A binder for the flagellin-specific chaperone FliS of Anoxybacillus flavithermus faces a mixed chemical problem. The helices of this site expose leucines, isoleucines and aromatic rings among charged and polar side chains. A partner has to cover the greasy surface without leaving the polar groups cut off from hydrogen bonds.

The target sequence is: MNDEKGSERVDFLTEEVVYKKTSQQLTALLYEGLMESIEEAIASAKKGNYIHANKRLQKANDILRRLGVGLNYDAGIIAHQLDALYNYMAERLIDANMKKDVAMMEEVLMIAKDIATAWNEALKKQPTTNVAAKKAAAYEQFIKTE

The starting design, an 87-residue minibinder, is: MSDEVVDLNDPELTRAERRAAIRRIIRNLREGEVDEEDFDPLYKEIEEYYEELKKEYPDLSEEELLRRAFIKAAREDERLLYGDDEQ

This is the structural model for those sequences.
Amino acid sequence: MNDEKGSERVDFLTEEVVYKKTSQQLTALLYEGLMESIEEAIASAKKGNYIHANKRLQKANDILRRLGVGLNYDAGIIAHQLDALYNYMAERLIDANMKKDVAMMEEVLMIAKDIATAWNEALKKQPTTNVAAKKAAAYEQFIKTE
Amino acid sequence: MSDEVVDLNDPELTRAERRAAIRRIIRNLREGEVDEEDFDPLYKEIEEYYEELKKEYPDLSEEELLRRAFIKAAREDERLLYGDDEQ
Repeated sequence: MNDEKGSERVDFLTEEVVYKKTSQQLTALLYEGLMESIEEAIASAKKGNYIHANKRLQKANDILRRLGVGLNYDAGIIAHQLDALYNYMAERLIDANMKKDVAMMEEVLMIAKDIATAWNEALKKQPTTNVAAKKAAAYEQFIKTE
Repeated sequence: MSDEVVDLNDPELTRAERRAAIRRIIRNLREGEVDEEDFDPLYKEIEEYYEELKKEYPDLSEEELLRRAFIKAAREDERLLYGDDEQ
């Protein structure tokens, strides 16, 4: 009766965990999803399955849009720079899809990998404050009734 | 100079200029201080859905609106990341 989407071993628990993750973890998951979508598009395009490649590139662009929504422009110039980069990547993928150009897809994938690597390295340099725990507690207080 | 925002889609940019601008952005991200406030997508998403729900259900309490906004945000991110993989 139930079909197994099977995206992960802990789908029902992962849904609950994912929805409670901190902003930093969500950003990392978005980068992973972005890279996976582009990789799947490249693989499909190399096999001539352009319908599937198109769907994966649409997902990649949806993730890029979601990343842009998450930027805090009051925090400084880096948010504006990332927004410009995300927009460029999205337009590049649209063009790659129209031209069926795997090399253009690979170019964007390299940029995505560089962003993800830089993000993870920057997170390791942060002072060990429990900022994620503080935000989670604030959101729980916001949601909970007393 | 190195901290300026470049329009990467500007047709006047050469390929080399575009690549250099992209490398600068990535370097700034890697070497900069990353503060959770700079990248707070969870809070912003909840706030957006809260305002939408408030317009749609003006009689609901603030607590119920926030709860619904949180649930909506969680479902949309789940759908984005793990939904629609099948054709």

Every structure and every change in binding described here comes from computation, not experiment.

At the start, the binder's first helix lays I22, I25, I26 and L29 along a target surface that includes L82, L85, Y88, I115 and W119. The following loop sets binder F39 against target L71, I78, L82 and W119. The second and third helices surround target R66, which forms salt bridges with binder E45 and D77. All edits are to the binder, and each mutant is built on the best design so far and compared with it.

The first mutant, E48G/E63L/A74R, leaves predicted binding about the same. In the third helix, binder L63 reaches target I143, K144 and E146, where glutamate had no steady partner. Binder R74 trades alanine's contacts with target Y19 for packing against target E15 and V18, while G48 gives up only a glancing contact. The new contacts bring no net benefit, and the starting design stays.

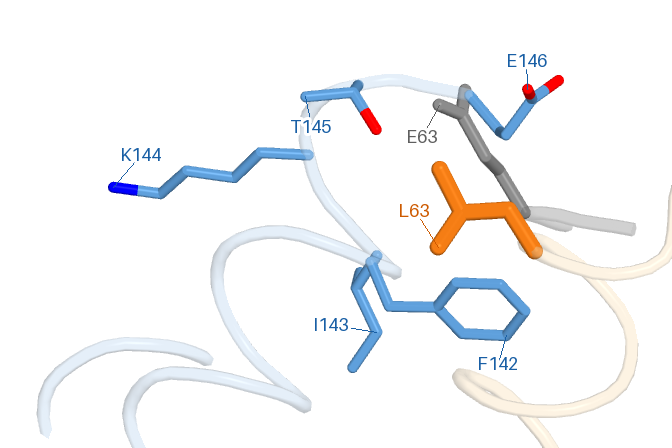
E63L near target F142 to E146, with the old side chain gray, the new one orange and target residues blue. Only one of the repeated predictions is pictured each time, with dashes for its possible hydrogen bonds; the text follows the consensus of the predictions, so the two can differ.

L29P/L80Q/L81A is predicted to diminish binding sharply. Binder L29 had rested against target L82, A118 and W119, while binder L80 and L81 covered a patch including target L29, L30 and I63. The mutant cannot be placed with confidence, so its contacts are unknown. Proline may disrupt the first helix, and glutamine and alanine offer less nonpolar surface, but the three effects cannot be separated.

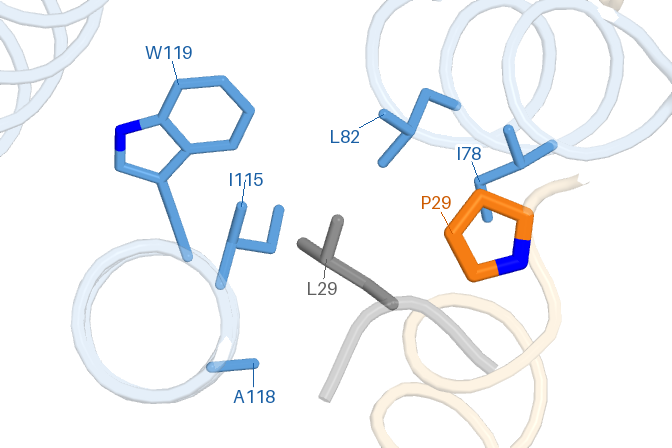
L29P, with the mutant laid onto the earlier design's pose, among target I78, L82, I115, A118 and W119.

D85H is computed to be neutral. In the binder's tail, aspartate's salt bridge with target R56 gives way to a histidine that lies against target K59 and hydrogen-bonds to target D62. One polar attachment plausibly compensates for the other.

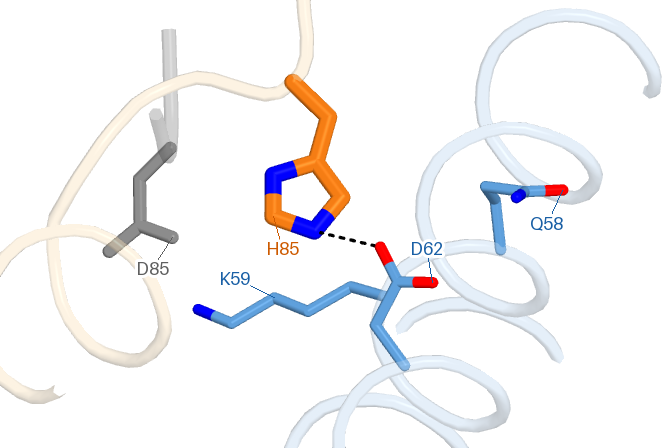
D85H beside target Q58, K59 and D62, with the old binder laid onto the new pose.

P41K/E63Q/Q87R is a poorer predicted binder. At the start of the second helix, binder P41 had packed against target L26 and made a backbone hydrogen bond to target R66. Lysine engages target G70 instead, and binder D40 loses its bond to target S23. The other two edited positions make little or no contact, so losing the compact proline is the likeliest cause, though it is not isolated.

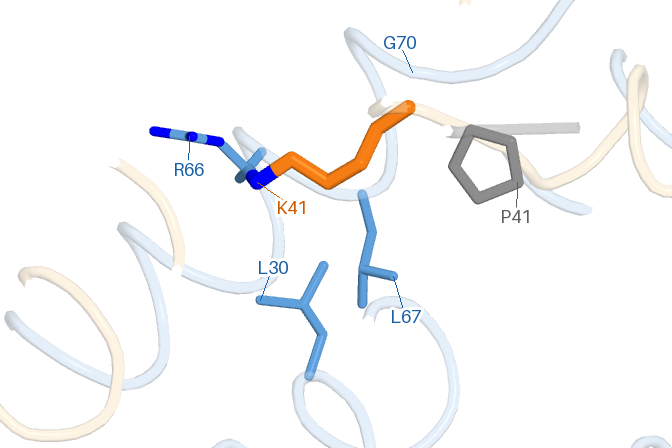
P41K near target L30, R66, L67 and G70, with the old binder laid onto the new pose.

E4Q makes no appreciable difference to the score. This residue in the binder's opening loop hydrogen-bonds to target Q81 through its backbone, which glutamine does just as glutamate did.

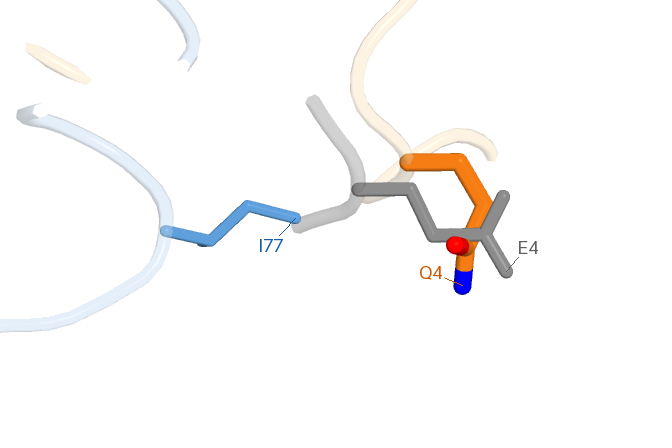
E4Q next to target I77.

With R18K/D38N/K44H, the design is about as likely to bind as before, by the model. Binder K18 only brushes target Y88, N38 loses the backbone pairing with target N72, and H44 keeps target G70 but not L71. Gains elsewhere, such as binder F39 against target A75, may offset this loosening.

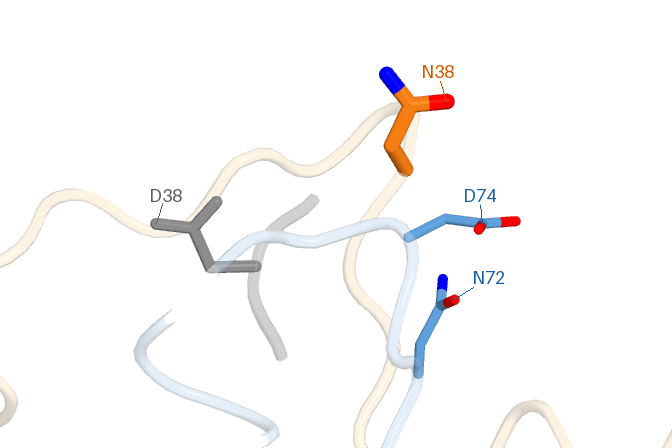
D38N beside target N72 and D74, with the old binder laid onto the new pose.

I22F/L80I/Y82R also comes out level in the prediction. Binder F22 covers the same target residues as isoleucine did, L85, Y88 and I111, suggesting room for a ring. Binder I80 retains target R66 but lets go of target D62 and I63, and position 82 remains marginal. The binder shifts without a net gain, so the starting design is still the reference.

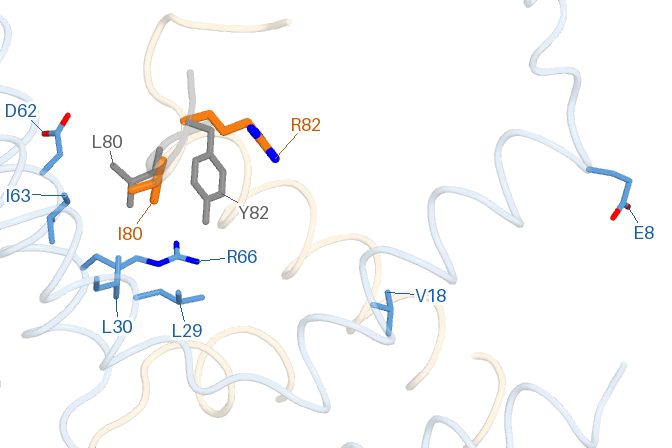
L80I and Y82R with target E8, V18, L29, L30, D62, I63 and R66.

E63V on its own is neutral by the score. Valine picks up target T145, near the end of the chain, where glutamate had no lasting contact. As with leucine earlier, reaching this tail seems to add little.

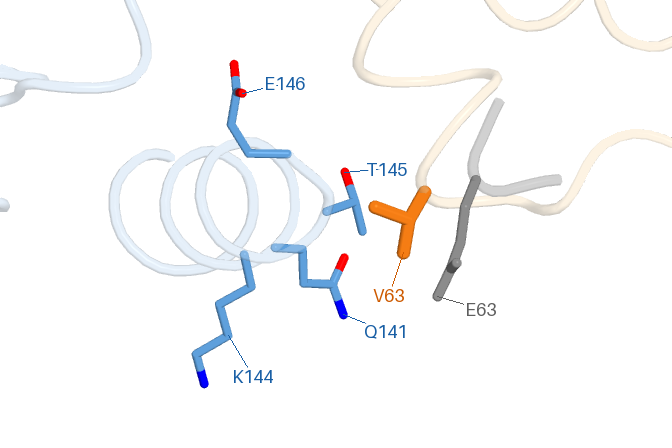
E63V near target Q141, K144, T145 and E146.

V34Y is predicted to boost binding and becomes the best design so far. In the loop after the first helix, valine had packed against target W119 and A122, whereas tyrosine only grazes them and target Q126, so its own contacts do not explain the gain. The larger ring may reseat the loop: binder D38 adds a hydrogen bond to target N72, and binder F39 gains target A75 and A79, although hydrogen bonds to target S23 and R66 are lost.

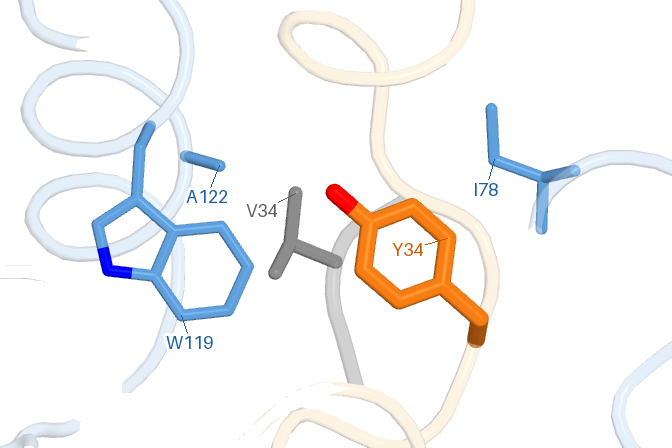
V34Y among target I78, W119 and A122, with the old binder laid onto the new pose.

Adding D3E/L8Y/D40V makes the design far less likely to bind, by the model. Binder E3 stays peripheral. Binder Y8 adds target A84 to leucine's contacts, but binder N9 and I22 both lose target Y88, and binder N28 loses its bond to target Q81, as if the ring crowds its neighbors. Valine at 40 removes a charge from a loop lying lightly against the target. Either of these two edits could be responsible.

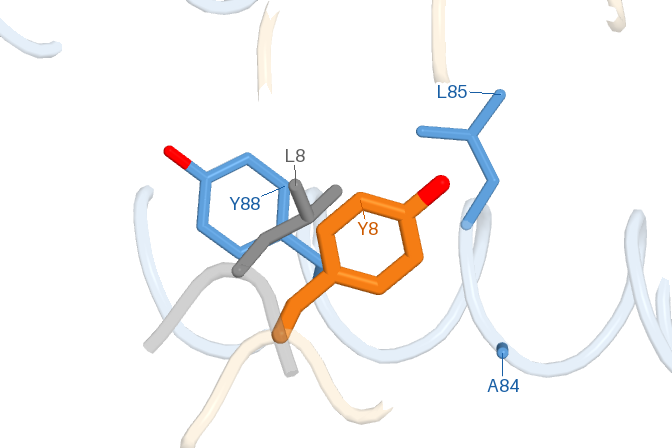
L8Y against target A84, L85 and Y88.

I25T/F39L/L42Q is a better predicted binder, and all three edits are carried forward with V34Y. Binder T25 keeps isoleucine's partners, target Q81, L82 and L85. Binder L39 fills much the same hydrophobic pocket as phenylalanine, giving up target A75 and a backbone bond to target T27. Binder Q42 moves from target T22 to target K21 and L26, a mixed surface that may suit a long polar side chain. Binder L29 also gains target I115. No single edit can take the credit.

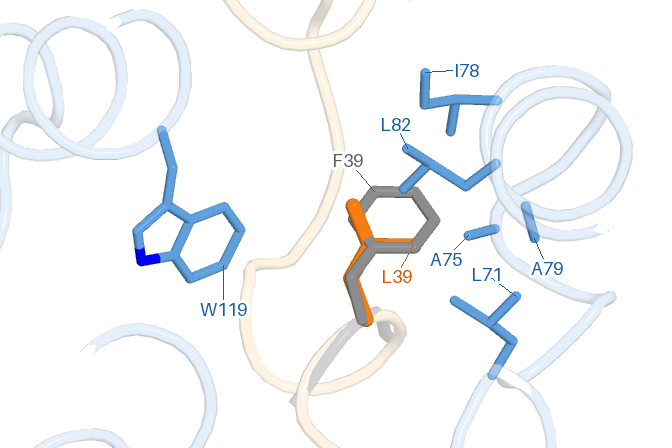
F39L among target L71, A75, I78, A79, L82 and W119.

L8I/I26N/A74V is computed to be unfavorable. Binder I8 keeps target L85 and Y88, and V74 moves from target K21 to target L26 as the pose shifts. Binder N26 replaces packing against target I115 with a hydrogen bond to its backbone, and binder L29 loses that residue too. A polar bond may be poor payment for uncovering a hydrophobic side chain, although the other edits could contribute.

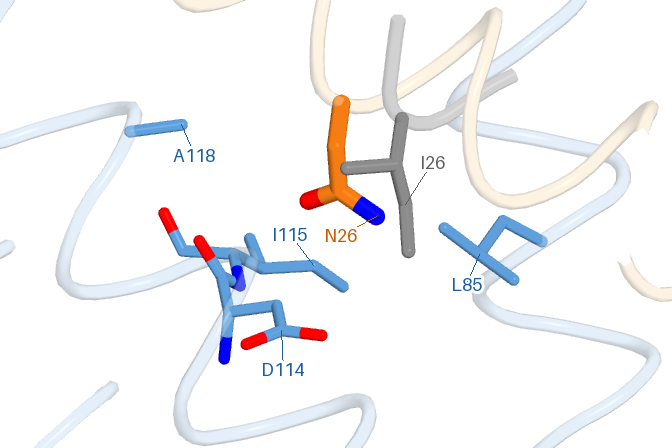
I26N beside target L85, D114, I115 and A118.

The score hardly moves for E45K/E63D/A73Q. Reversing the charge at binder position 45 removes the salt bridge with target R66, but binder Q73 now hydrogen-bonds to that arginine in a shifted pose. Binder D63 has no steady partner. The arginine appears to accept more than one kind of polar neighbor.

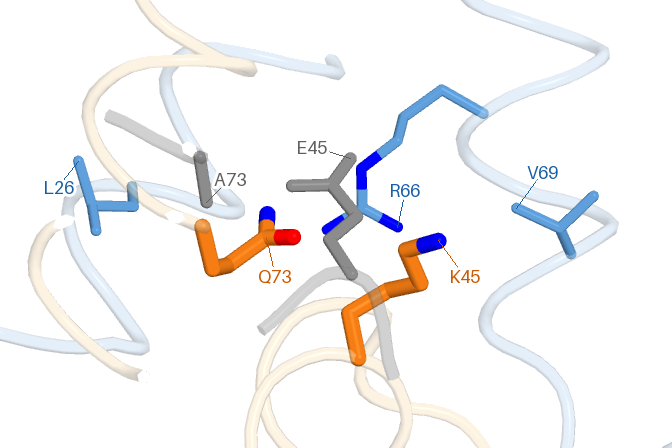
E45K and A73Q around target L26, R66 and V69.

E48R neither boosts nor diminishes predicted binding. Glutamate only skimmed target V69, and arginine finds no stable contact. Binder K44 loses its hydrogen bond to the backbone of target V69 at no evident cost.

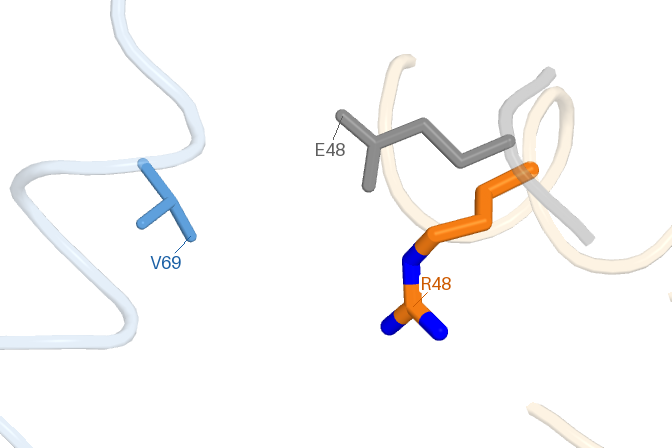
E48R near target V69.

D40R is inferior by the score. Aspartate sat lightly against target Q25, L26, T27 and G70, whereas arginine reaches target Q24 and W119. The binder shifts, its Q42 leaves target L26, and its K44 loses hydrogen bonds to the backbone of target V69 and L71. This single edit suggests that a short, acidic side chain helps seat the loop even when its direct contacts are slight.

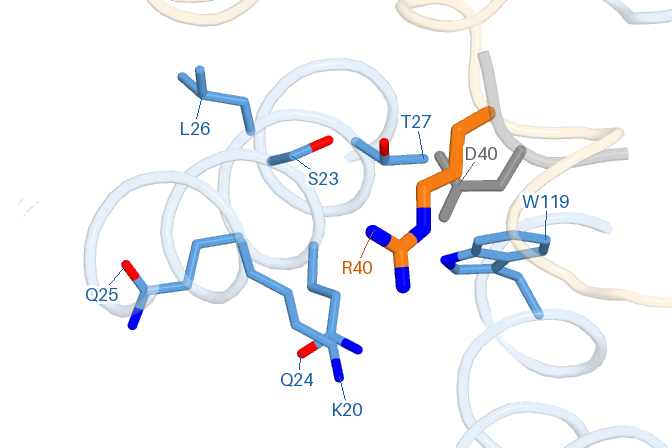
D40R with target K20, S23 to T27 and W119.

L39I gives an equivalent predicted binder, so leucine stays. Isoleucine holds target L71, A79, L82 and W119 but not I78. As the pose adjusts, binder D40 moves onto target W119 while binder L29 and E36 leave it. The pocket seems to tolerate several hydrophobic shapes.

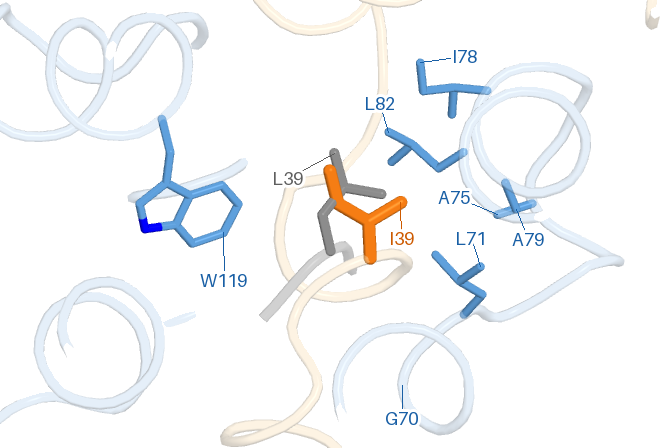
L39I among target G70, L71, A75, I78, A79, L82 and W119.

For N28F/Q42L/D77I, the computed effect is negligible. Binder F28 exchanges a hydrogen bond to target Q81 for packing against target I78, and binder L42 covers target L26 and L30. Binder I77 also meets target L30, surrendering salt bridges with target K21 and R66. In the shifted pose, added nonpolar contact may simply balance the losses, which include binder L29's hold on target L82 and I115.

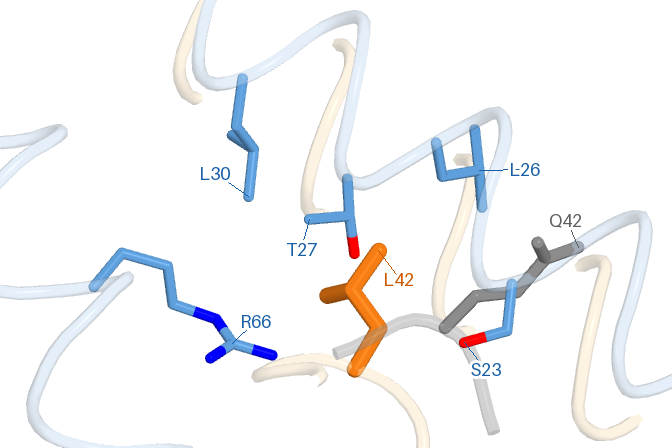
Q42L near target S23, L26, T27, L30 and R66, with the old binder laid onto the new pose.

E36L/D77L/E78R is superior by the score and is kept. Binder L36 drops a salt bridge with target K134, retains target W119 and L123, and adds target Q24 and A122. Binder L77 likewise gives up its salt bridges and nestles against target L26, L29 and L30, while R78 makes no steady contact. The pose shifts, and binder D40 hydrogen-bonds to target S23. Both leucines plausibly suit their greasy surroundings better than acids did, but neither is tested alone.

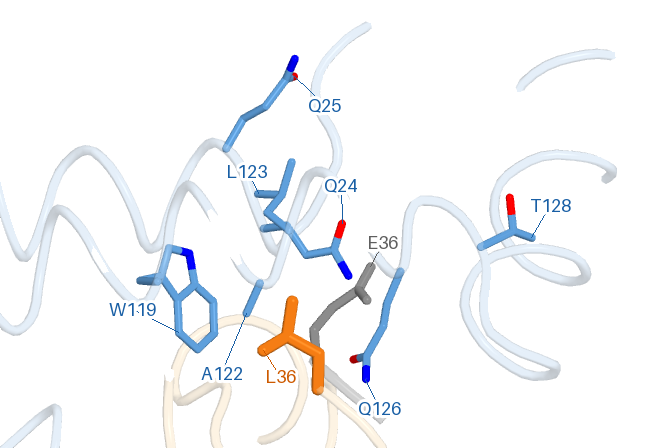
E36L among target Q24, Q25, W119, A122, L123, Q126 and T128.

This last mutant is the best design overall. It carries I25T/V34Y/E36L/F39L/L42Q/D77L/E78R, has a confidently modelled interface, and is a far better predicted binder than the start.

Its sequence is: MSDEVVDLNDPELTRAERRAAIRRTIRNLREGEYDLEDLDPQYKEIEEYYEELKKEYPDLSEEELLRRAFIKAARELRRLLYGDDEQ

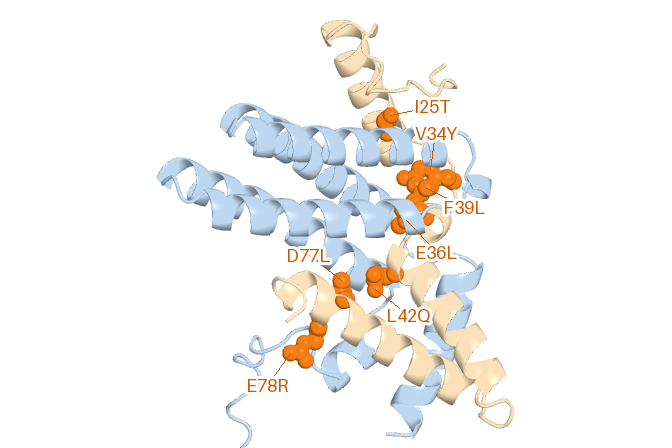
The final complex, with the target pale blue, the binder pale orange and side chains that differ from the start as orange spheres.

The predictions favor a binder that covers three hydrophobic areas of FliS. Along target L82, L85, Y88 and I115, they favor nonpolar side chains at binder positions 8, 22, 26 and 29, with threonine acceptable at 25. Around target L71, I78, W119 and L123, they favor a binder loop with tyrosine at 34, leucine at 36 and an aliphatic residue at 39. Over target L26, L29, L30 and I63, they favor binder P41 and leucines at 77, 80 and 81. Apart from the tyrosine and the tolerance at 39, these preferences rest on grouped edits and modelled contacts.

Between those areas, the favored design keeps binder D40 by target S23 and T27 and offers target R66 polar partners, here binder Q42 and E45. The predictions argue against arginine at 40 and, less directly, against valine there, tyrosine at 8, lysine at 41, proline within the first helix, and polar or very small replacements for the hydrophobic anchors. Single edits at binder positions 4, 48, 63 and 85 leave predicted binding about the same, even when they add contacts.